# Single-residue swaps in a minibinder against a LAGLIDADG homing endonuclease

The target was a LAGLIDADG homing endonuclease from Polyporales, possibly a single domain of it.

Target sequence: MILAQIYNKKRLINLEKSKFTLSDPLKAVLVGNILGDVYMIKLSAKANTRVVFRQGSINTEYLLYLYSLYQYFVATPPSISSITDKFIDKTRYNLSFTTLALPCFNQLYETFYVNGKKKKEYRLILLII

Starting binder sequence: MKIDKSKLLLLFLTVNVKGKKYEVYVFIEGKYVYVYNPKTRKLKHFPKNSKDFLEKIVEYVTD

Predicted structure:
Amino acid sequence: MILAQIYNKKRLINLEKSKFTLSDPLKAVLVGNILGDVYMIKLSAKANTRVVFRQGSINTEYLLYLYSLYQYFVATPPSISSITDKFIDKTRYNLSFTTLALPCFNQLYETFYVNGKKKKEYRLILLII
Amino acid sequence: MKIDKSKLLLLFLTVNVKGKKYEVYVFIEGKYVYVYNPKTRKLKHFPKNSKDFLEKIVEYVTD
Repeated sequence: MILAQIYNKKRLINLEKSKFTLSDPLKAVLVGNILGDVYMIKLSAKANTRVVFRQGSINTEYLLYLYSLYQYFVATPPSISSITDKFIDKTRYNLSFTTLALPCFNQLYETFYVNGKKKKEYRLILLII
Repeated sequence: MKIDKSKLLLLFLTVNVKGKKYEVYVFIEGKYVYVYNPKTRKLKHFPKNSKDFLEKIVEYVTD
């Protein structure tokens, strides 16, 4: 079981975005996952960055572990959604959560993304960290 | 994870399938995952090591 407390929508406060900080351990976990299935969304040069964590059914425990780590950065509950299968007999499901759009993620976005896409040359990026 | 028997750890999830949205409460007690469907007020469970974890949750809340 994840140690995450249930979100009470009425009890989540509006936090000032500048108060969110990405600790070195959480940054390291995020970097490792950006090389995998996690992706970042920054809608414009002026916008802050969201992080999307998504895993299929076989990796649900790992996603819930990630949720326990990043829940402070998230205002909405995790969501299960279906994936349309090419084969009509099967439906697959993902579990996902998305962070608030926060300035603490902007530096990592600029490190790993250009023009909305992950950079192809990860070796140079790893040397920076 | 340590479970305090005097307190329940409860995970709130949404399920978005076939254009419909459902809310579900999920918690682990002992060897089981419990799924509470607030719409039907039914509580069901399955083993926590099940590989079809998400499929079970969807099944339980949509019907």

Binding was never measured, and every structure and outcome described here came from computational prediction.

## The binder's first strand, its leading loop and the helix

The first candidate carried p.Leu10Ile and ranked level with the starting design. Binder Leu10, in the loop before the first strand, had rested against target Ile6, whereas isoleucine only grazed target Tyr7. The binder shifted, bringing its Leu11 against target Pro78 and adding backbone hydrogen bonds between its Phe53 and Leu54 and target Ser57. These changes gave no net advantage, and the swap was not kept.

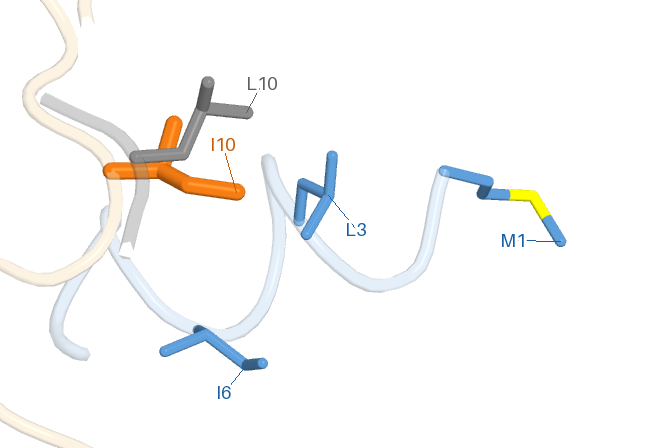
The p.Leu10Ile swap near target Met1, Leu3 and Ile6, with the old side chain in gray, the new one in orange and target residues in blue. In every panel, a dashed line is a polar contact in that particular model; the text counts only contacts that most of the models share.

With p.Ile57Gln, predicted affinity fell sharply. Ile57, in the binder's helix, had made a hydrophobic contact with target Ile80, and the glutamine variant could not be placed reliably on the target. A polar amide probably suited this nonpolar site poorly, since burying it costs hydrogen bonds to water. The starting design remained the best design so far.

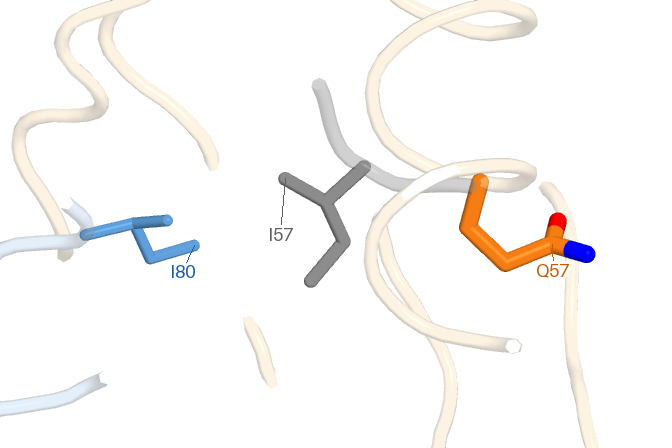
The p.Ile57Gln swap beside target Ile80.

The p.Leu11Asp candidate ranked lower and was dropped. In the binder's first strand, Leu11 had lain against Leu64 and Tyr67 of a target helix, while aspartate held no consistent contact. The binder moved and its Leu54 gained contacts with target Gly56 and Ser57, but these did not compensate. A short, charged side chain was presumably unable to cover the hydrophobic patch.

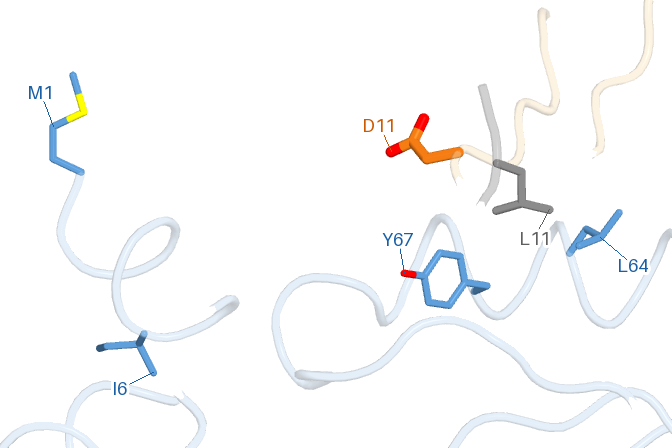
The p.Leu11Asp swap with target Met1, Ile6, Leu64 and Tyr67.

The swap p.Leu54Glu was predicted to be severely damaging. From the binder's helix, Leu54 had nestled among target Ser57, Thr60, Ile80, Tyr93, Asn94 and Leu95. With glutamate, no dependable binding arrangement emerged. The likely cause was the cost of burying a carboxylate in a pocket lined partly by hydrophobic side chains, and leucine was retained.

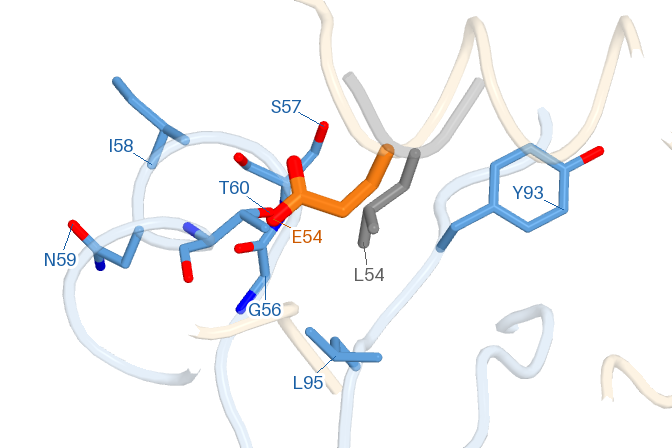
The p.Leu54Glu variant overlaid on the earlier design's pose, near target Ser57, Thr60, Tyr93 and Leu95.

For p.Leu9Phe, predicted affinity was essentially unchanged. Binder Leu9, a loop residue, had only brushed target Leu3, and the larger aromatic ring found no lasting partner. Binder Leu54 gained a backbone hydrogen bond with target Ser57, without evident benefit. Position 9 appeared to lie outside the working interface, and the starting design stayed in place.

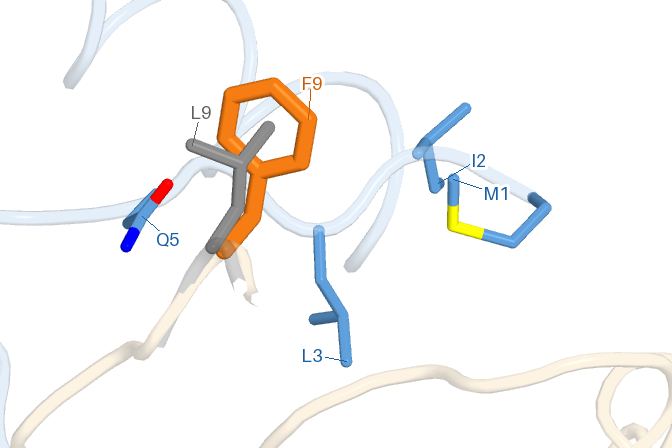
The p.Leu9Phe swap near target Met1, Ile2, Leu3 and Gln5.

## The strand alongside target Pro77 to Ile80

The p.Leu13Pro candidate was inferior by the score and was set aside. Binder Leu13 had leaned on target Pro78, next to binder Thr14, whose backbone hydrogen-bonded to target Pro78 and Ile80. The proline variant yielded no trustworthy placement. Proline lacks a backbone NH and restricts backbone angles, so it may have distorted the paired strand as well as removing leucine's reach.

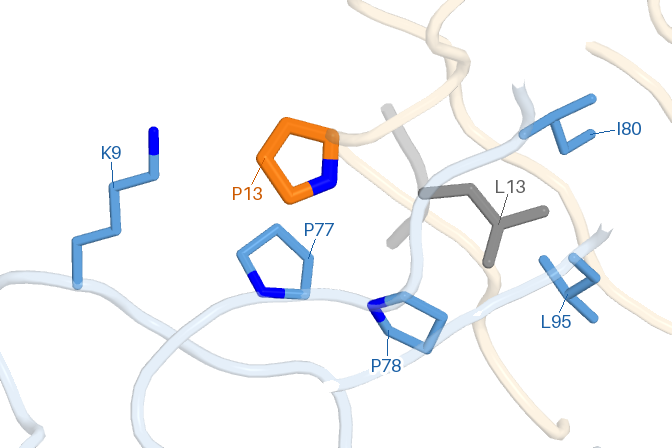
The p.Leu13Pro variant superimposed on the earlier design's pose, with target Pro77, Pro78, Ile80 and Leu95.

Predicted affinity fell with p.Val15Met. Both side chains touched target Ile80 from the binder's first strand, but with methionine, binder Asn16 lost its hydrogen bonds to target Ser79 and Ile80, and binder Val17 left target Tyr93. New contacts with target Pro77 and Ser57 did not offset this. The longer side chain may have pried the end of the strand away, so valine stayed.

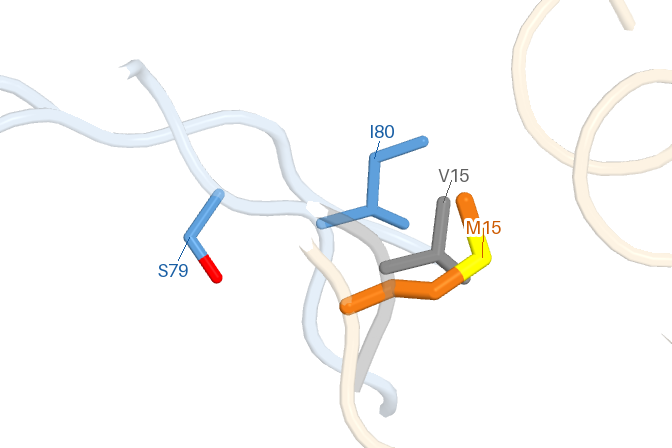
The p.Val15Met swap beside target Ser79 and Ile80.

The p.Leu13Val swap ranked lower than the starting design and was discarded. Valine touched target Ile80 in place of leucine's partner, Pro78, and the binder shifted. The rank dropped even though binder Lys48 gained a salt bridge with target Glu61. Since valine generally suits strands, this result and the proline one together suggested that leucine's length mattered here.

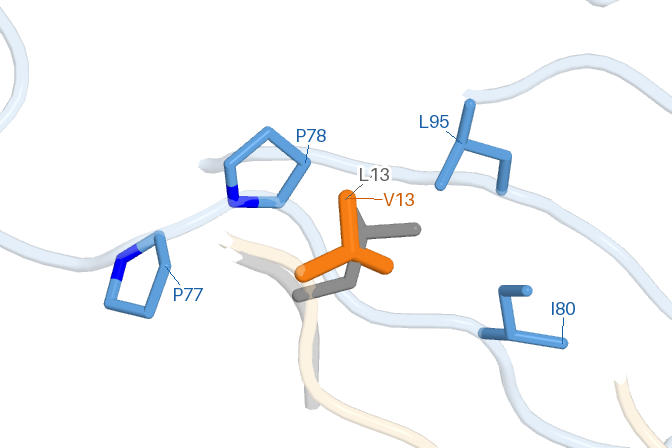
The p.Leu13Val swap with target Pro77, Pro78, Ile80 and Leu95.

The candidate with p.Phe12Pro ranked higher and became the best design so far. Proline kept the contact that binder Phe12 had made with target Pro77, while the binder settled into a different position. Binder Leu13 reached target Leu95, binder Ile28 met target Glu61, and binder Thr14 traded its hydrogen bond to target Ser79 for simple packing. A compact, rigid ring early in the strand may have allowed a closer fit, where proline one position later had seemed disruptive.

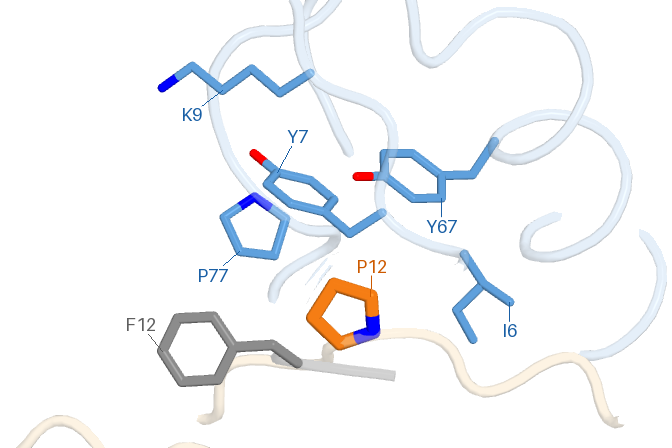
The p.Phe12Pro swap with target Ile6, Tyr7, Lys9, Tyr67 and Pro77.

## Around target Tyr93

Added to the Pro12 design, p.Glu55Ser lowered predicted affinity and was not kept. Glu55, in the binder's helix, had hydrogen-bonded to target Ser57 while lying against target Tyr93. Serine still touched the tyrosine but lost the hydrogen bond, and binder Leu54 lost contact with target Gly56. Serine was probably too short to bridge both partners, and it also favors helices less than glutamate does.

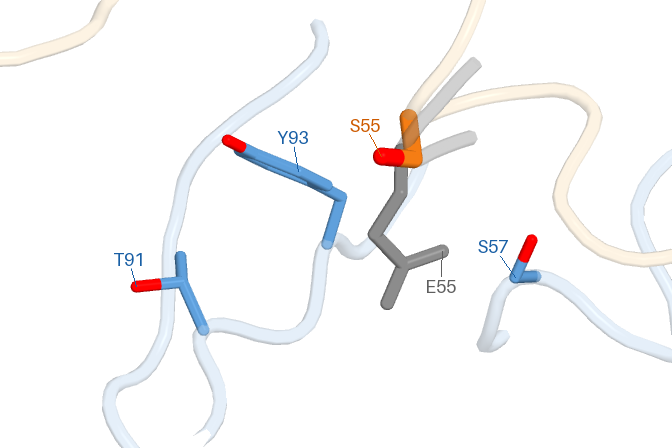
The p.Glu55Ser swap near target Ser57, Thr91 and Tyr93.

The p.Val58Pro swap was predicted to be damaging. Binder Val58 had rested on target Tyr93, and proline made no persistent contact. Binder Leu13 also parted from target Ile80 and Leu95, and binder Thr14 from target Ser79, although binder Asn49 and Leu54 gained contacts with target Thr60. Proline may have bent the helix and unsettled the neighboring strand, and valine was kept.

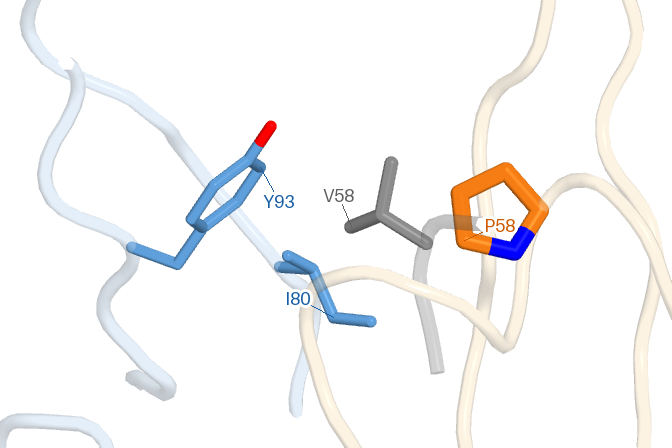
The p.Val58Pro swap beside target Ile80 and Tyr93.

With p.Val17Leu, the candidate was inferior by the score to the Pro12 design, which remained the best design so far. In the binder's first strand, valine and leucine alike only skimmed target Tyr93, so the contacts did not explain the result. One possibility is that β-branched valine supported the strand better.

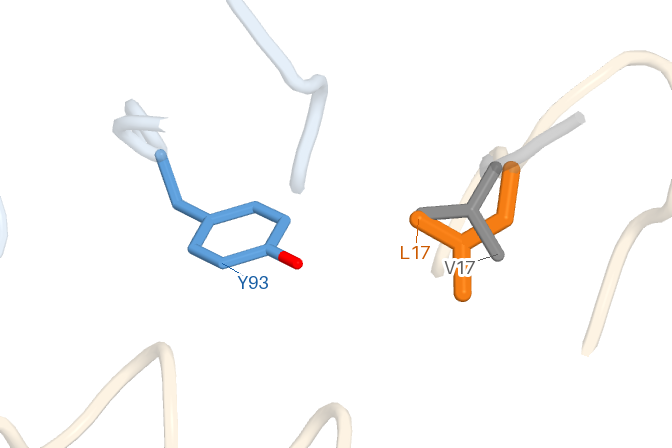
The p.Val17Leu swap next to target Tyr93.

## Target Ser57 to Ser68 and the strand edge at Ser79

The p.Phe53Leu candidate was superior by the score and became the best design so far, carrying Pro12 forward with it. Like phenylalanine, leucine in the binder's helix touched target Thr60 and kept a backbone hydrogen bond with target Ser57. Elsewhere, binder Leu13 lost target Leu95, and binder Asn49 lost target Ile58 and Thr60. The contacts therefore did not account for the gain, though a smaller, helix-favoring side chain may have fitted more easily.

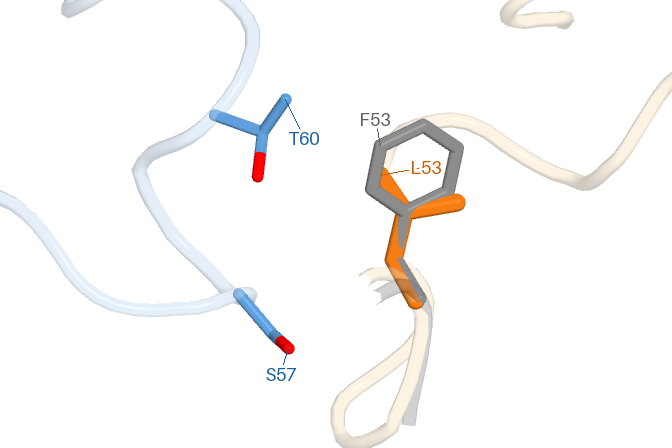
The p.Phe53Leu swap beside target Ser57 and Thr60.

The swap p.Leu11Tyr was predicted to be tolerated, ranking level with the best design so far, and was not adopted. Tyrosine preserved binder Leu11's contacts with target Leu64 and Tyr67 and extended to target Ser68. Set beside the aspartate result, this suggested that the patch needed a sizeable nonpolar surface, which either an aliphatic or an aromatic side chain could supply.

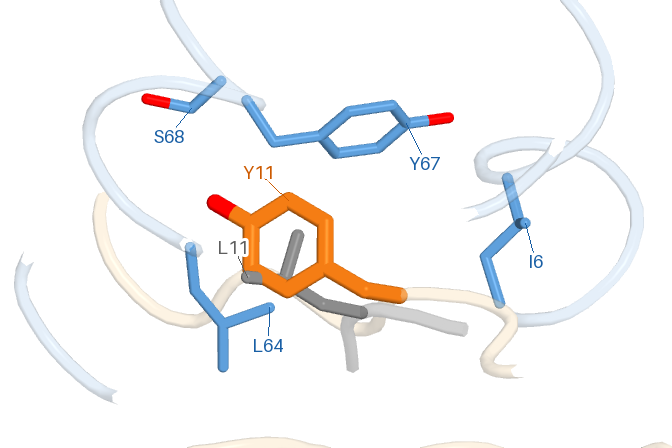
The p.Leu11Tyr swap with target Ile6, Leu64, Tyr67 and Ser68.

Predicted affinity held steady with p.Lys51Pro. Binder Lys51, in the loop before the helix, had made only glancing contact with target Ser57, and proline was similarly marginal against target Ser57 and Ile58. This peripheral position apparently needed neither a positive charge nor a flexible backbone. With no gain, lysine stayed.

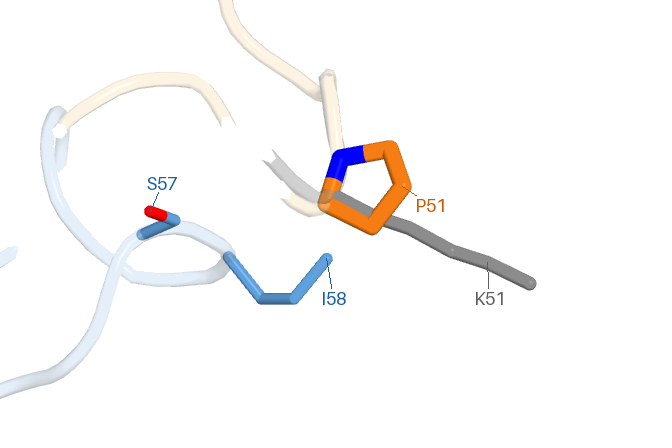
The p.Lys51Pro swap near target Ser57 and Ile58.

The p.Asn16Phe candidate ranked about equal to the best design so far and was not carried forward. Binder Asn16 had hydrogen-bonded to target Ser79, whereas phenylalanine simply lay against that residue. The backbone hydrogen bonding to target Ile80 survived. Strand pairing thus seemed to matter more here than side-chain polarity, or else the ring's packing replaced what was lost.

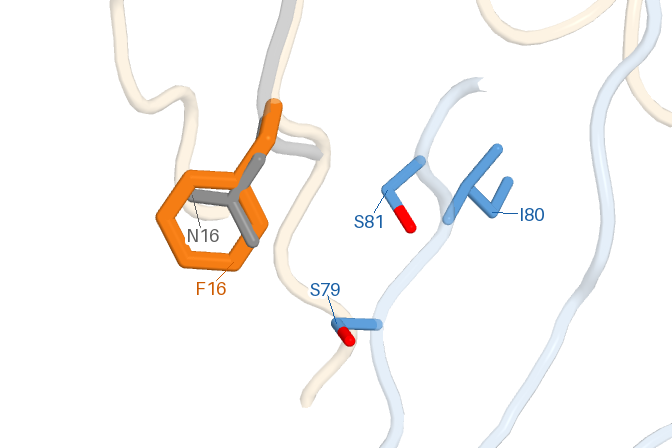
The p.Asn16Phe swap with target Ser79, Ile80 and Ser81.

With p.Leu53Tyr, predicted affinity fell steeply, and leucine was retained. Tyrosine kept the local contacts with target Ser57 and Thr60, but the binder's second strand lost its hold: Val26 left target Leu64, and Ile28 left target Glu61 and Leu64. Contacts gained by binder Val17 with target Tyr93 and by binder Leu54 with target Thr60 did not make up for this. Since phenylalanine had also ranked below leucine, aromatic bulk probably crowded the site, with the hydroxyl perhaps adding to the strain.

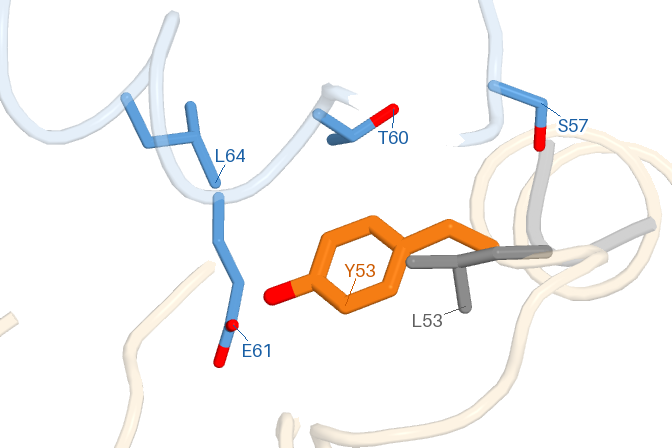
The p.Leu53Tyr swap with target Ser57, Thr60, Glu61 and Leu64.

## The final design

The best design overall combined p.Phe12Pro and p.Phe53Leu. It ranked far higher than the starting design, and its interface was predicted with confidence.

Final binder sequence: MKIDKSKLLLLPLTVNVKGKKYEVYVFIEGKYVYVYNPKTRKLKHFPKNSKDLLEKIVEYVTD

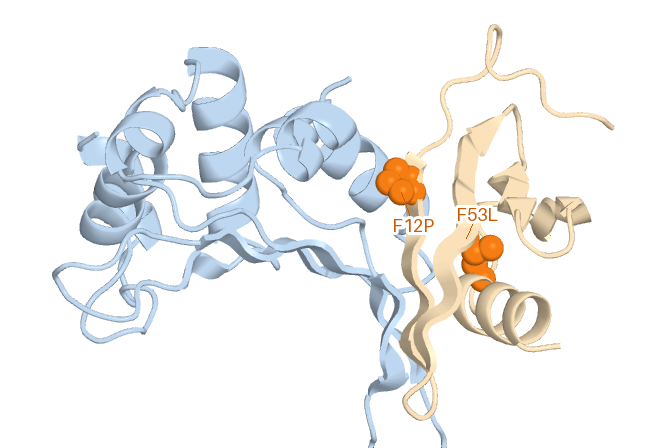
The whole final complex, with the target in pale blue, the binder in pale orange and the side chains changed from the start as orange spheres.

## What the predictions favored for this target

The predictions favored a binder that paired a strand with the target and set a helix beside it. The backbones of binder Thr14 and Asn16 bonded to the target's Pro78 to Ile80 stretch, while binder Leu13, Val15 and Ile57 gathered around target Ile80. Leucine was preferred to valine or proline at position 13, and valine to the longer residues tried at 15 and 17. Proline outranked phenylalanine at position 12, against target Pro77.

In the binder's helix, the predictions favored hydrophobic residues at 54, in the pocket formed by target Ile80, Tyr93 and Leu95, and at 57. Leucine was preferred at 53 beside target Thr60, glutamate at 55 within reach of target Ser57, and valine at 58 against target Tyr93.

The target helix bearing Leu64 and Tyr67 was best served by a large, mostly nonpolar side chain at binder position 11, either leucine or tyrosine. Binder Val26 and Ile28 also covered this helix, and binder Lys48 formed a salt bridge with target Glu61, although these positions were never varied. Binder positions 9, 10, 16 and 51 accepted the swaps tried without benefit.

The predictions most strongly disfavored glutamate at binder position 54, glutamine at 57 and tyrosine at 53. Aspartate at 11, serine at 55 and proline at 13 or 58 were also unfavorable. Added contacts alone did not signal a higher predicted affinity, and both retained swaps replaced a phenylalanine with a smaller nonpolar residue that kept the same target partners.